The binder in this run covers a surface made of strands, loops and helices on its target, a predicted nuclease of the RNase H fold, HicB family, from Dysgonomonas (possibly one domain of the protein). All structures and outcomes here are computational predictions, and none comes from an assay.

Target sequence: MKLIAIIEKGKDGYGIYVTNLIDHGLTGMGKTVEAAKSDMYEALQLLVSIYTDEGNAVPDELDNPEFVFKYDIPSFFEDFDCIKISKIAAKAGINESLVRQYKNKLAFASEEQTNKIKDAVHELGKELLAVEFK

Starting design, an 83-residue minibinder: MDKEEEKKIIEEYMEKVDEMLKEIEKLEEEDAQSFFKKQILKIKDILKDSIDDKKKRLLAIFAFNRLFSKFEEFKEEEKKRKQ

Modelled complex:
Amino acid sequence: MKLIAIIEKGKDGYGIYVTNLIDHGLTGMGKTVEAAKSDMYEALQLLVSIYTDEGNAVPDELDNPEFVFKYDIPSFFEDFDCIKISKIAAKAGINESLVRQYKNKLAFASEEQTNKIKDAVHELGKELLAVEFK
Amino acid sequence: MDKEEEKKIIEEYMEKVDEMLKEIEKLEEEDAQSFFKKQILKIKDILKDSIDDKKKRLLAIFAFNRLFSKFEEFKEEEKKRKQ
């Protein structure tokens, strides 16, 4: 089953919460997105252990789930810090200073601007997949 | 375990949840307040529906204790930044 996990930047860290679990709460917190993910994975393992320690079947939604992470713009650039903001801004056709404002939560992207950033990210992904090494 | 004892456990944790929600609403950082509020309200809903499901109740209590520990750490870090 695919679990949808939202990643959001707070003032001094990141929070993750899963949106499509009915009978369980699953969250993570950390100073980085990586730390928040690790915290959530630990919580998942503890939830699973509650079932297995009593000899109960693990619910399908908790049994080695695939996570689909949905990022706000700040958390994306933190987690993918190998990507230059200027290059994404150029691909998206958005002023670099404005994208930096989105990253720092000084301005908030519209749905249209968010879609431009998403499309730029996906374009980069296609380019990366086409890379060959001699 | 008899239902009267189960009901007392639920009522105890419902009170803890409500007290924590009051503290969450005092947070100045809106993003943190929203994050903790979403999670504590989810736990509250699970706990409400747990009288006939001991496993569901234990999972809700686990989630509460974990979230509470994270919230206390968050408040301590917030105090340090204001000094």

Binder helix 2 lies across the strands bearing target Tyr17, Thr27 and Met29 and reaches the loop from Leu21 to His24. Helix 3 runs along the target's helical face, past Asp39, Leu47, Ile50 and Tyr51. Every mutation is in the binder, and each trial builds on and is compared with the incumbent, the best design so far.

## Trial 1: positions 29 and 35

Glutamate 29 to aspartate and phenylalanine 35 to tyrosine are together predicted to be deleterious. The variant cannot be placed reliably on the target. Binder Glu29 had hydrogen-bonded to the backbone of target Lys11, while Phe35 lay against target Gly15, Ile16, Tyr17 and Met29. An added hydroxyl may fit poorly there.

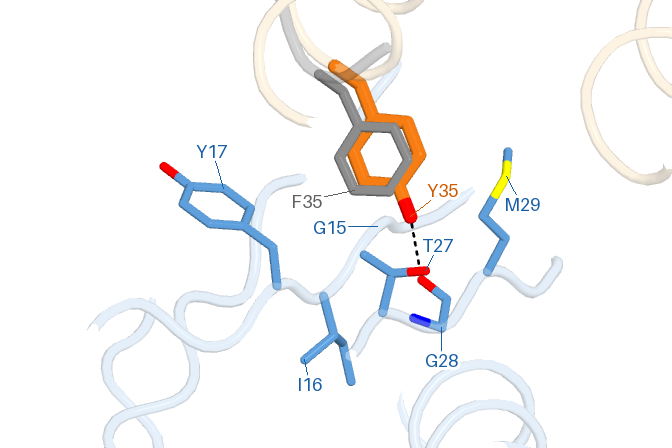
Phenylalanine 35 to tyrosine near target Tyr17 and Met29, with the old side chain gray, the new one orange and target residues blue. Only one of the repeated predictions is pictured each time, with dashes for its possible hydrogen bonds; the text goes by what most predictions agree on, which may be fewer bonds.

## Trial 2: positions 29 and 42

With glutamate 29 to aspartate and lysine 42 to histidine, predicted affinity increases. Binder Asp29 keeps the bond to target Lys11, which casts suspicion on the tyrosine in trial 1. In helix 2, Lys42 bonded to the backbone of target Leu21 and Ile22; histidine bonds to that of Leu21 and His24 and rests its ring on Ile22. Both mutations enter the incumbent.

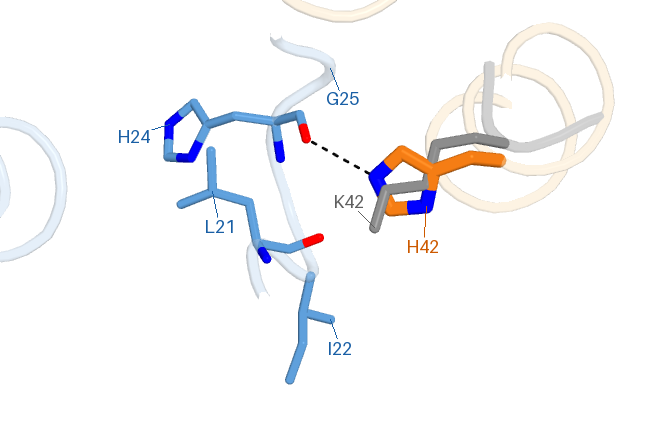
Lysine 42 to histidine beside target Leu21, Ile22 and His24.

## Trial 3: positions 46 and 66

Changing isoleucine 46 to threonine and arginine 66 to asparagine decreases predicted affinity. Threonine loses isoleucine's packing against target Asp23 and His24. Binder Arg66, in helix 3, formed a salt bridge with target Asp39, bonded to the backbone of Thr27 and Asp39, and leaned on Ala43. The short, neutral asparagine only grazes Ala43.

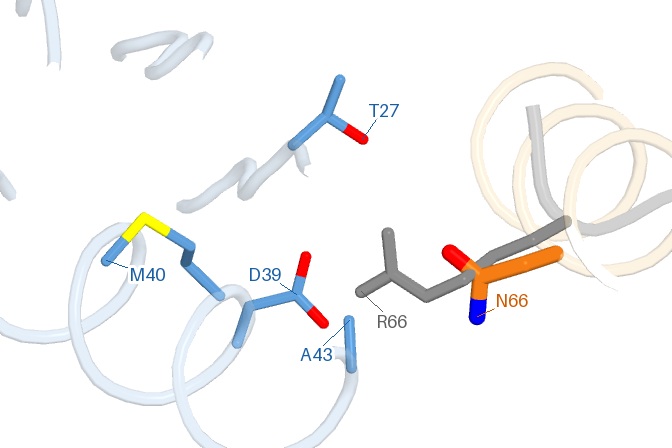
Arginine 66 to asparagine near target Thr27, Asp39 and Ala43.

## Trial 4: positions 63 and 81

Alanine 63 to serine with arginine 81 to asparagine is predicted to be neutral. Either residue at 63 merely brushes the target. Near the binder's C-terminus, a salt bridge to target Asp12 becomes a hydrogen bond, but a positive charge also leaves the vicinity of target Lys11, so the effects may cancel.

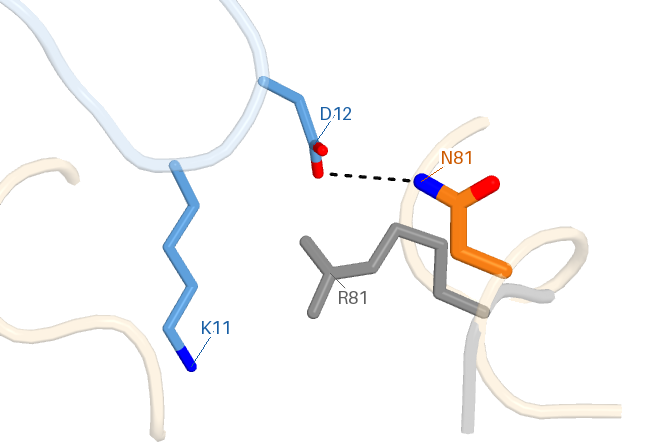
Arginine 81 to asparagine beside target Lys11 and Asp12.

## Trial 5: positions 58 and 70

Predicted affinity decreases sharply with leucine 58 to valine and lysine 70 to glutamate. No dependable binding pose emerges. Binder Leu58 had hardly met target Glu54, whereas Lys70 lay on target Met29 and paired with Asp39. Putting an acid opposite that acid is the likelier cause.

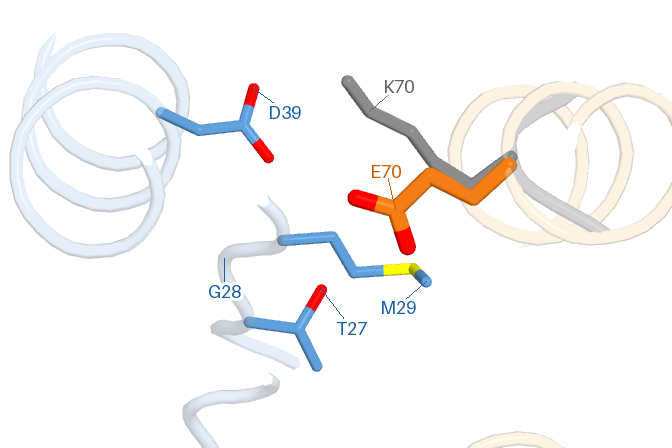
Lysine 70 to glutamate, overlaid on the earlier design's pose, near target Met29 and Asp39.

## Trial 6: positions 42 and 55

Histidine 42 to valine plus lysine 55 to glutamate is predicted to be strongly deleterious. The binder's placement becomes uncertain. Valine's side chain cannot make histidine's hydrogen bonds to the target loop. At 55, where lysine packed against target Tyr51 and Asn56, glutamate would bring negative charge near target Glu54.

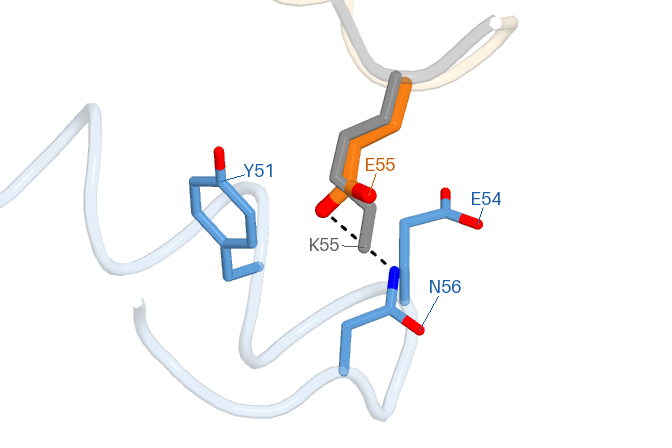
Lysine 55 to glutamate near target Tyr51, Glu54 and Asn56.

## Trial 7: positions 59 and 66

Mutating leucine 59 to alanine and arginine 66 to isoleucine brings a large decrease in predicted affinity. Again the pose is unresolved. Alanine is probably too small to fill leucine's place among target His24, Ile50 and Tyr51, and isoleucine offers no charge to target Asp39.

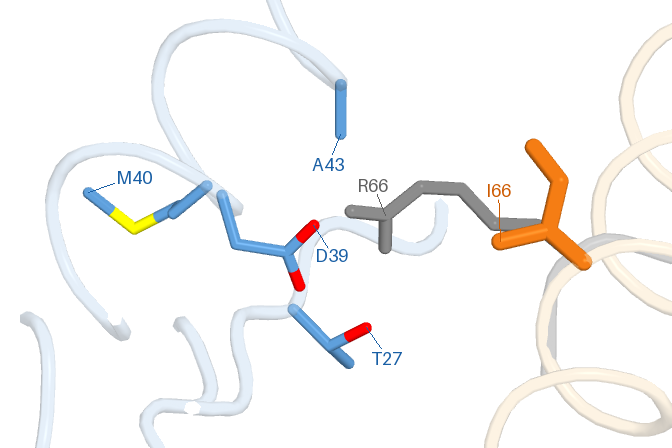
Arginine 66 to isoleucine, overlaid on the earlier design's pose, near target Thr27 and Asp39.

## Trial 8: positions 56 and 77

For lysine 56 to alanine and glutamate 77 to glycine, predicted affinity decreases. Helix 3 gives up two salt bridges, from Lys56 to target Asp23 and from Glu77 to target Lys31. Glycine may also loosen the helix. Binder Leu59 gains contact with target Leu47, apparently too little to compensate.

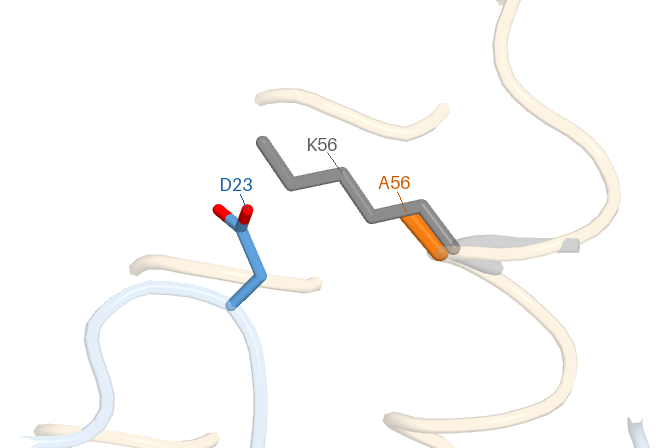
Lysine 56 to alanine beside target Asp23.

## Trial 9: positions 39 and 81

Glutamine 39 to aspartate, paired with arginine 81 to leucine, is predicted to be highly deleterious. There is no trustworthy pose to inspect. Binder Gln39 sat against target Tyr17 and Thr27, where covering a charged group could be costly. Leucine, unlike the asparagine of trial 4, has no polar group for target Asp12.

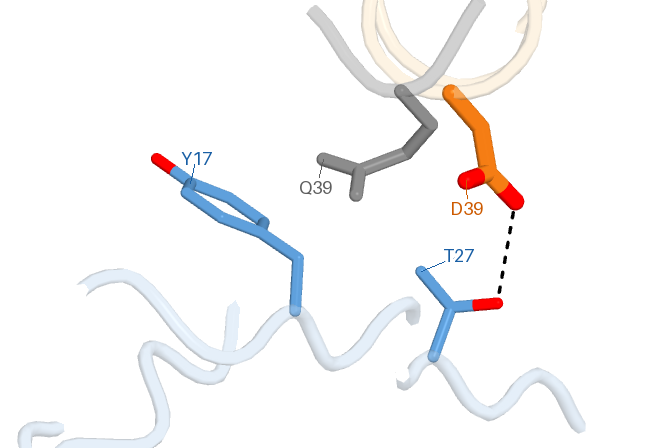
Glutamine 39 to aspartate near target Tyr17 and Thr27.

## Trial 10: positions 38 and 55

Combining lysine 38 to arginine with lysine 55 to leucine greatly increases predicted affinity. Arg38 stays against target Tyr17 but lacks lysine's hydrogen bond. Leu55 keeps the contacts with target Tyr51 and Asn56 and adds Glu54, against which binder Leu58 now settles too. A nonpolar side chain plausibly suits the tyrosine ring better than a charged one. This variant becomes the incumbent.

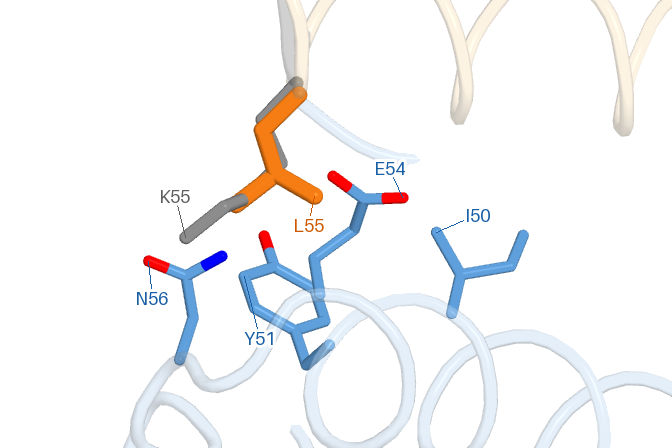
Lysine 55 to leucine among target Tyr51, Glu54 and Asn56.

## Trial 11: positions 29 and 59

The prediction for aspartate 29 to tryptophan and leucine 59 to methionine is deleterious. Tryptophan still touches target Lys11 but loses the backbone hydrogen bond, and binder Phe35 slips off target Thr27. Methionine retains leucine's partners, target His24, Ile50 and Tyr51, so the contacts reveal no cost at 59.

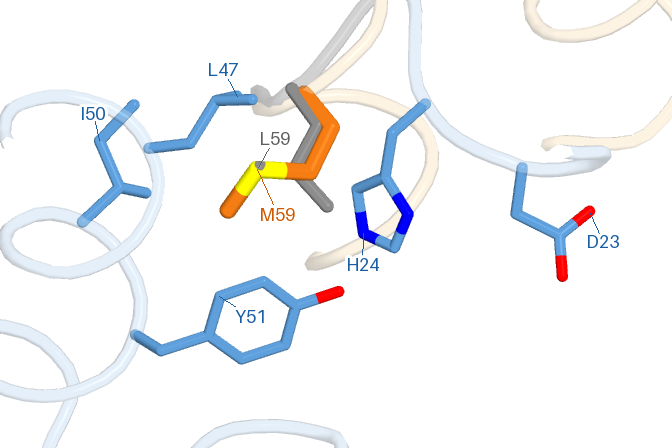
Leucine 59 to methionine among target His24, Ile50 and Tyr51.

## Trial 12: positions 59 and 66

Leucine 59 to lysine and arginine 66 to methionine decrease predicted affinity steeply. The complex has no convincing arrangement. Lysine would carry a charge into the largely nonpolar site at target Ile50 and Tyr51, while methionine has much of arginine's length but cannot form its salt bridge with target Asp39.

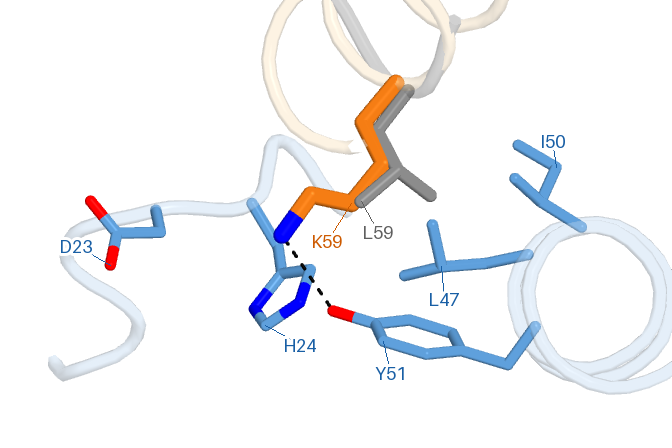
Leucine 59 to lysine near target His24, Ile50 and Tyr51.

## Trial 13: positions 46 and 78

Isoleucine 46 to valine together with glutamate 78 to aspartate is predicted to be strongly deleterious. Valine, like threonine earlier, loses steady contact with target Asp23 and His24, suggesting that isoleucine's extra carbon provides needed reach. Binder Asp78 sits close to the like charge of target Asp12. Contacts with target Lys11, Ile16 and Tyr17 are also lost.

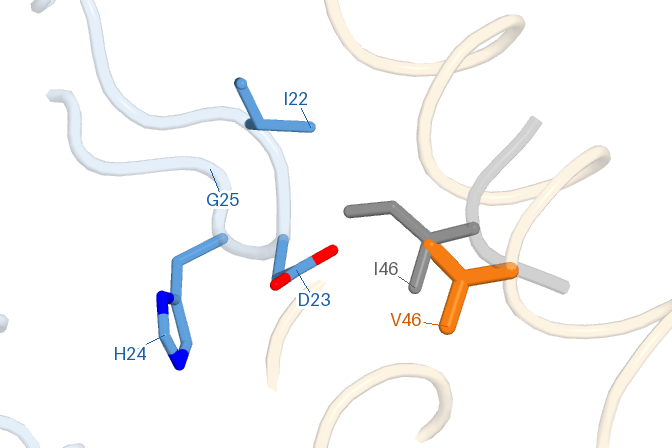
Isoleucine 46 to valine beside target Asp23 and His24.

## Trial 14: positions 38 and 78

With arginine 38 to lysine and glutamate 78 to glutamine, predicted affinity is essentially unchanged. Lysine regains its hydrogen bond to target Tyr17, and position 78 loses a marginal contact with target Asp12. Since reverting 38 appears to cost little, Leu55 probably accounts for most of the gain in trial 10.

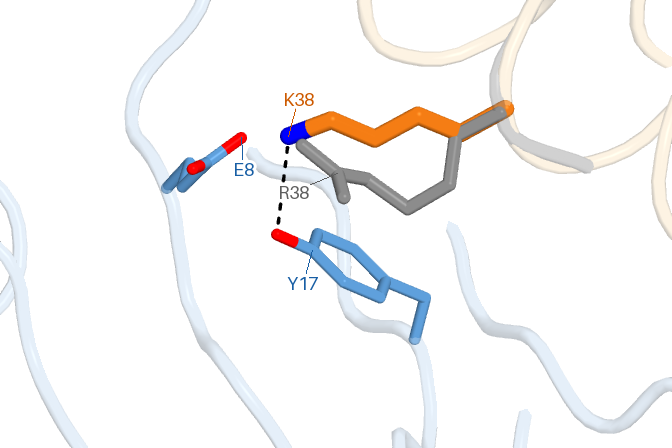
Arginine 38 to lysine near target Glu8 and Tyr17.

## Trial 15: positions 31 and 39

Aspartate 31 to threonine and glutamine 39 to asparagine are predicted to be beneficial. Binder Asp31 had a salt bridge with target Lys105; threonine hydrogen-bonds to it instead and also fits against target Glu8 and Gly10. Removing an acid near Glu8 may help. Asn39 keeps target Thr27 but leaves Tyr17, and its neutrality may distinguish it from the similarly sized aspartate of trial 9. Both mutations join the incumbent.

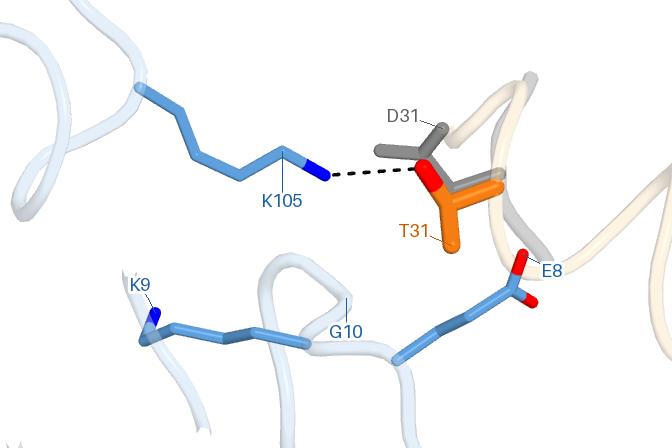
Aspartate 31 to threonine near target Glu8, Gly10 and Lys105.

## Trial 16: positions 50 and 58

Serine 50 to valine and leucine 58 to lysine have a neutral predicted effect. Binder position 50, in a loop, makes no lasting target contact either way. Lys58 replaces packing against target Glu54 with a salt bridge and touches target Ile50, but binder Arg66 loses its bond to target Thr27. A new ion pair need not yield a net gain.

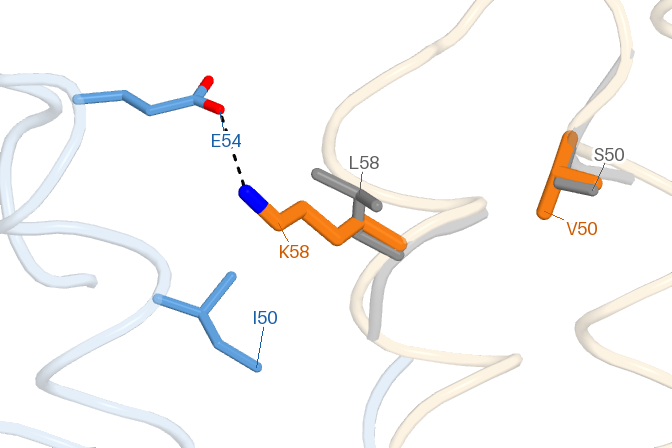
Leucine 58 to lysine and serine 50 to valine, with target Ile50 and Glu54.

## Trial 17: positions 58 and 66

After leucine 58 to asparagine and arginine 66 to valine, predicted affinity decreases greatly. Asn58 hydrogen-bonds to target Glu54, and binder Arg38 gains a salt bridge with target Glu8. Valine, however, keeps none of Arg66's contacts with target Thr27, Asp39 and Ala43, which is probably the main loss.

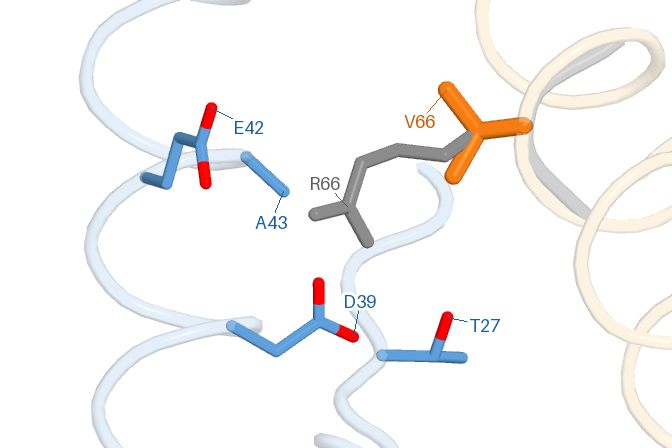
Arginine 66 to valine near target Thr27, Asp39 and Ala43.

## Trial 18: positions 28 and 81

Glutamate 28 to aspartate with arginine 81 to glutamate is predicted to be neutral. Binder Asp28 just skims target Lys11. Glu81 trades the salt bridge with target Asp12 for a like-charge approach, though arginine's unfavorable proximity to Lys11 also disappears. This tolerance suggests that Asp39 was the larger problem for the binder in trial 9.

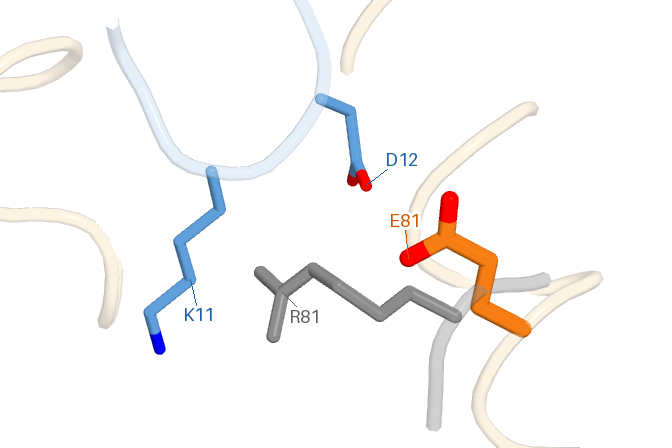
Arginine 81 to glutamate beside target Lys11 and Asp12.

## What the target wants

The best design overall comes from trial 15, with predicted affinity far above the start and a confidently modelled interface. It carries Asp29, Thr31, Arg38, Asn39, His42 and Leu55.

Final sequence: MDKEEEKKIIEEYMEKVDEMLKEIEKLEDETAQSFFKRNILHIKDILKDSIDDKLKRLLAIFAFNRLFSKFEEFKEEEKKRKQ

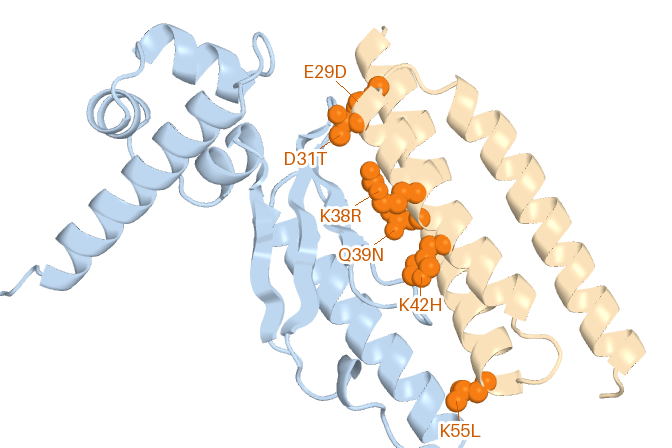
The final complex, with the target pale blue, the binder pale orange and side chains that differ from the start as orange spheres.

Because mutations came in pairs, individual roles remain inferences. On binder helix 3, the predictions favor leucines at 55 and 59 around target Tyr51, with the untested Phe62 covering target Leu46, Leu47 and Ile50. They also favor positive charges facing the target's acids: Arg66 and Lys70 at Asp39, and Lys56 at Asp23. Every variant lacking Arg66 fares worse.

On binder helix 2, the favored pattern is phenylalanine at 35 against the strands, small neutral polar residues at 31 and 39, a hydrogen-bond donor at 42 and isoleucine's reach at 46. In the preceding loop, Asp29 holds the backbone of target Lys11. Binder positions 38, 58 and 81 accept some variety.

The predictions argue against acids at binder positions 39, 55 and 70, a charge or very small side chain at 59, shortening 46, and removing the arginine at 66.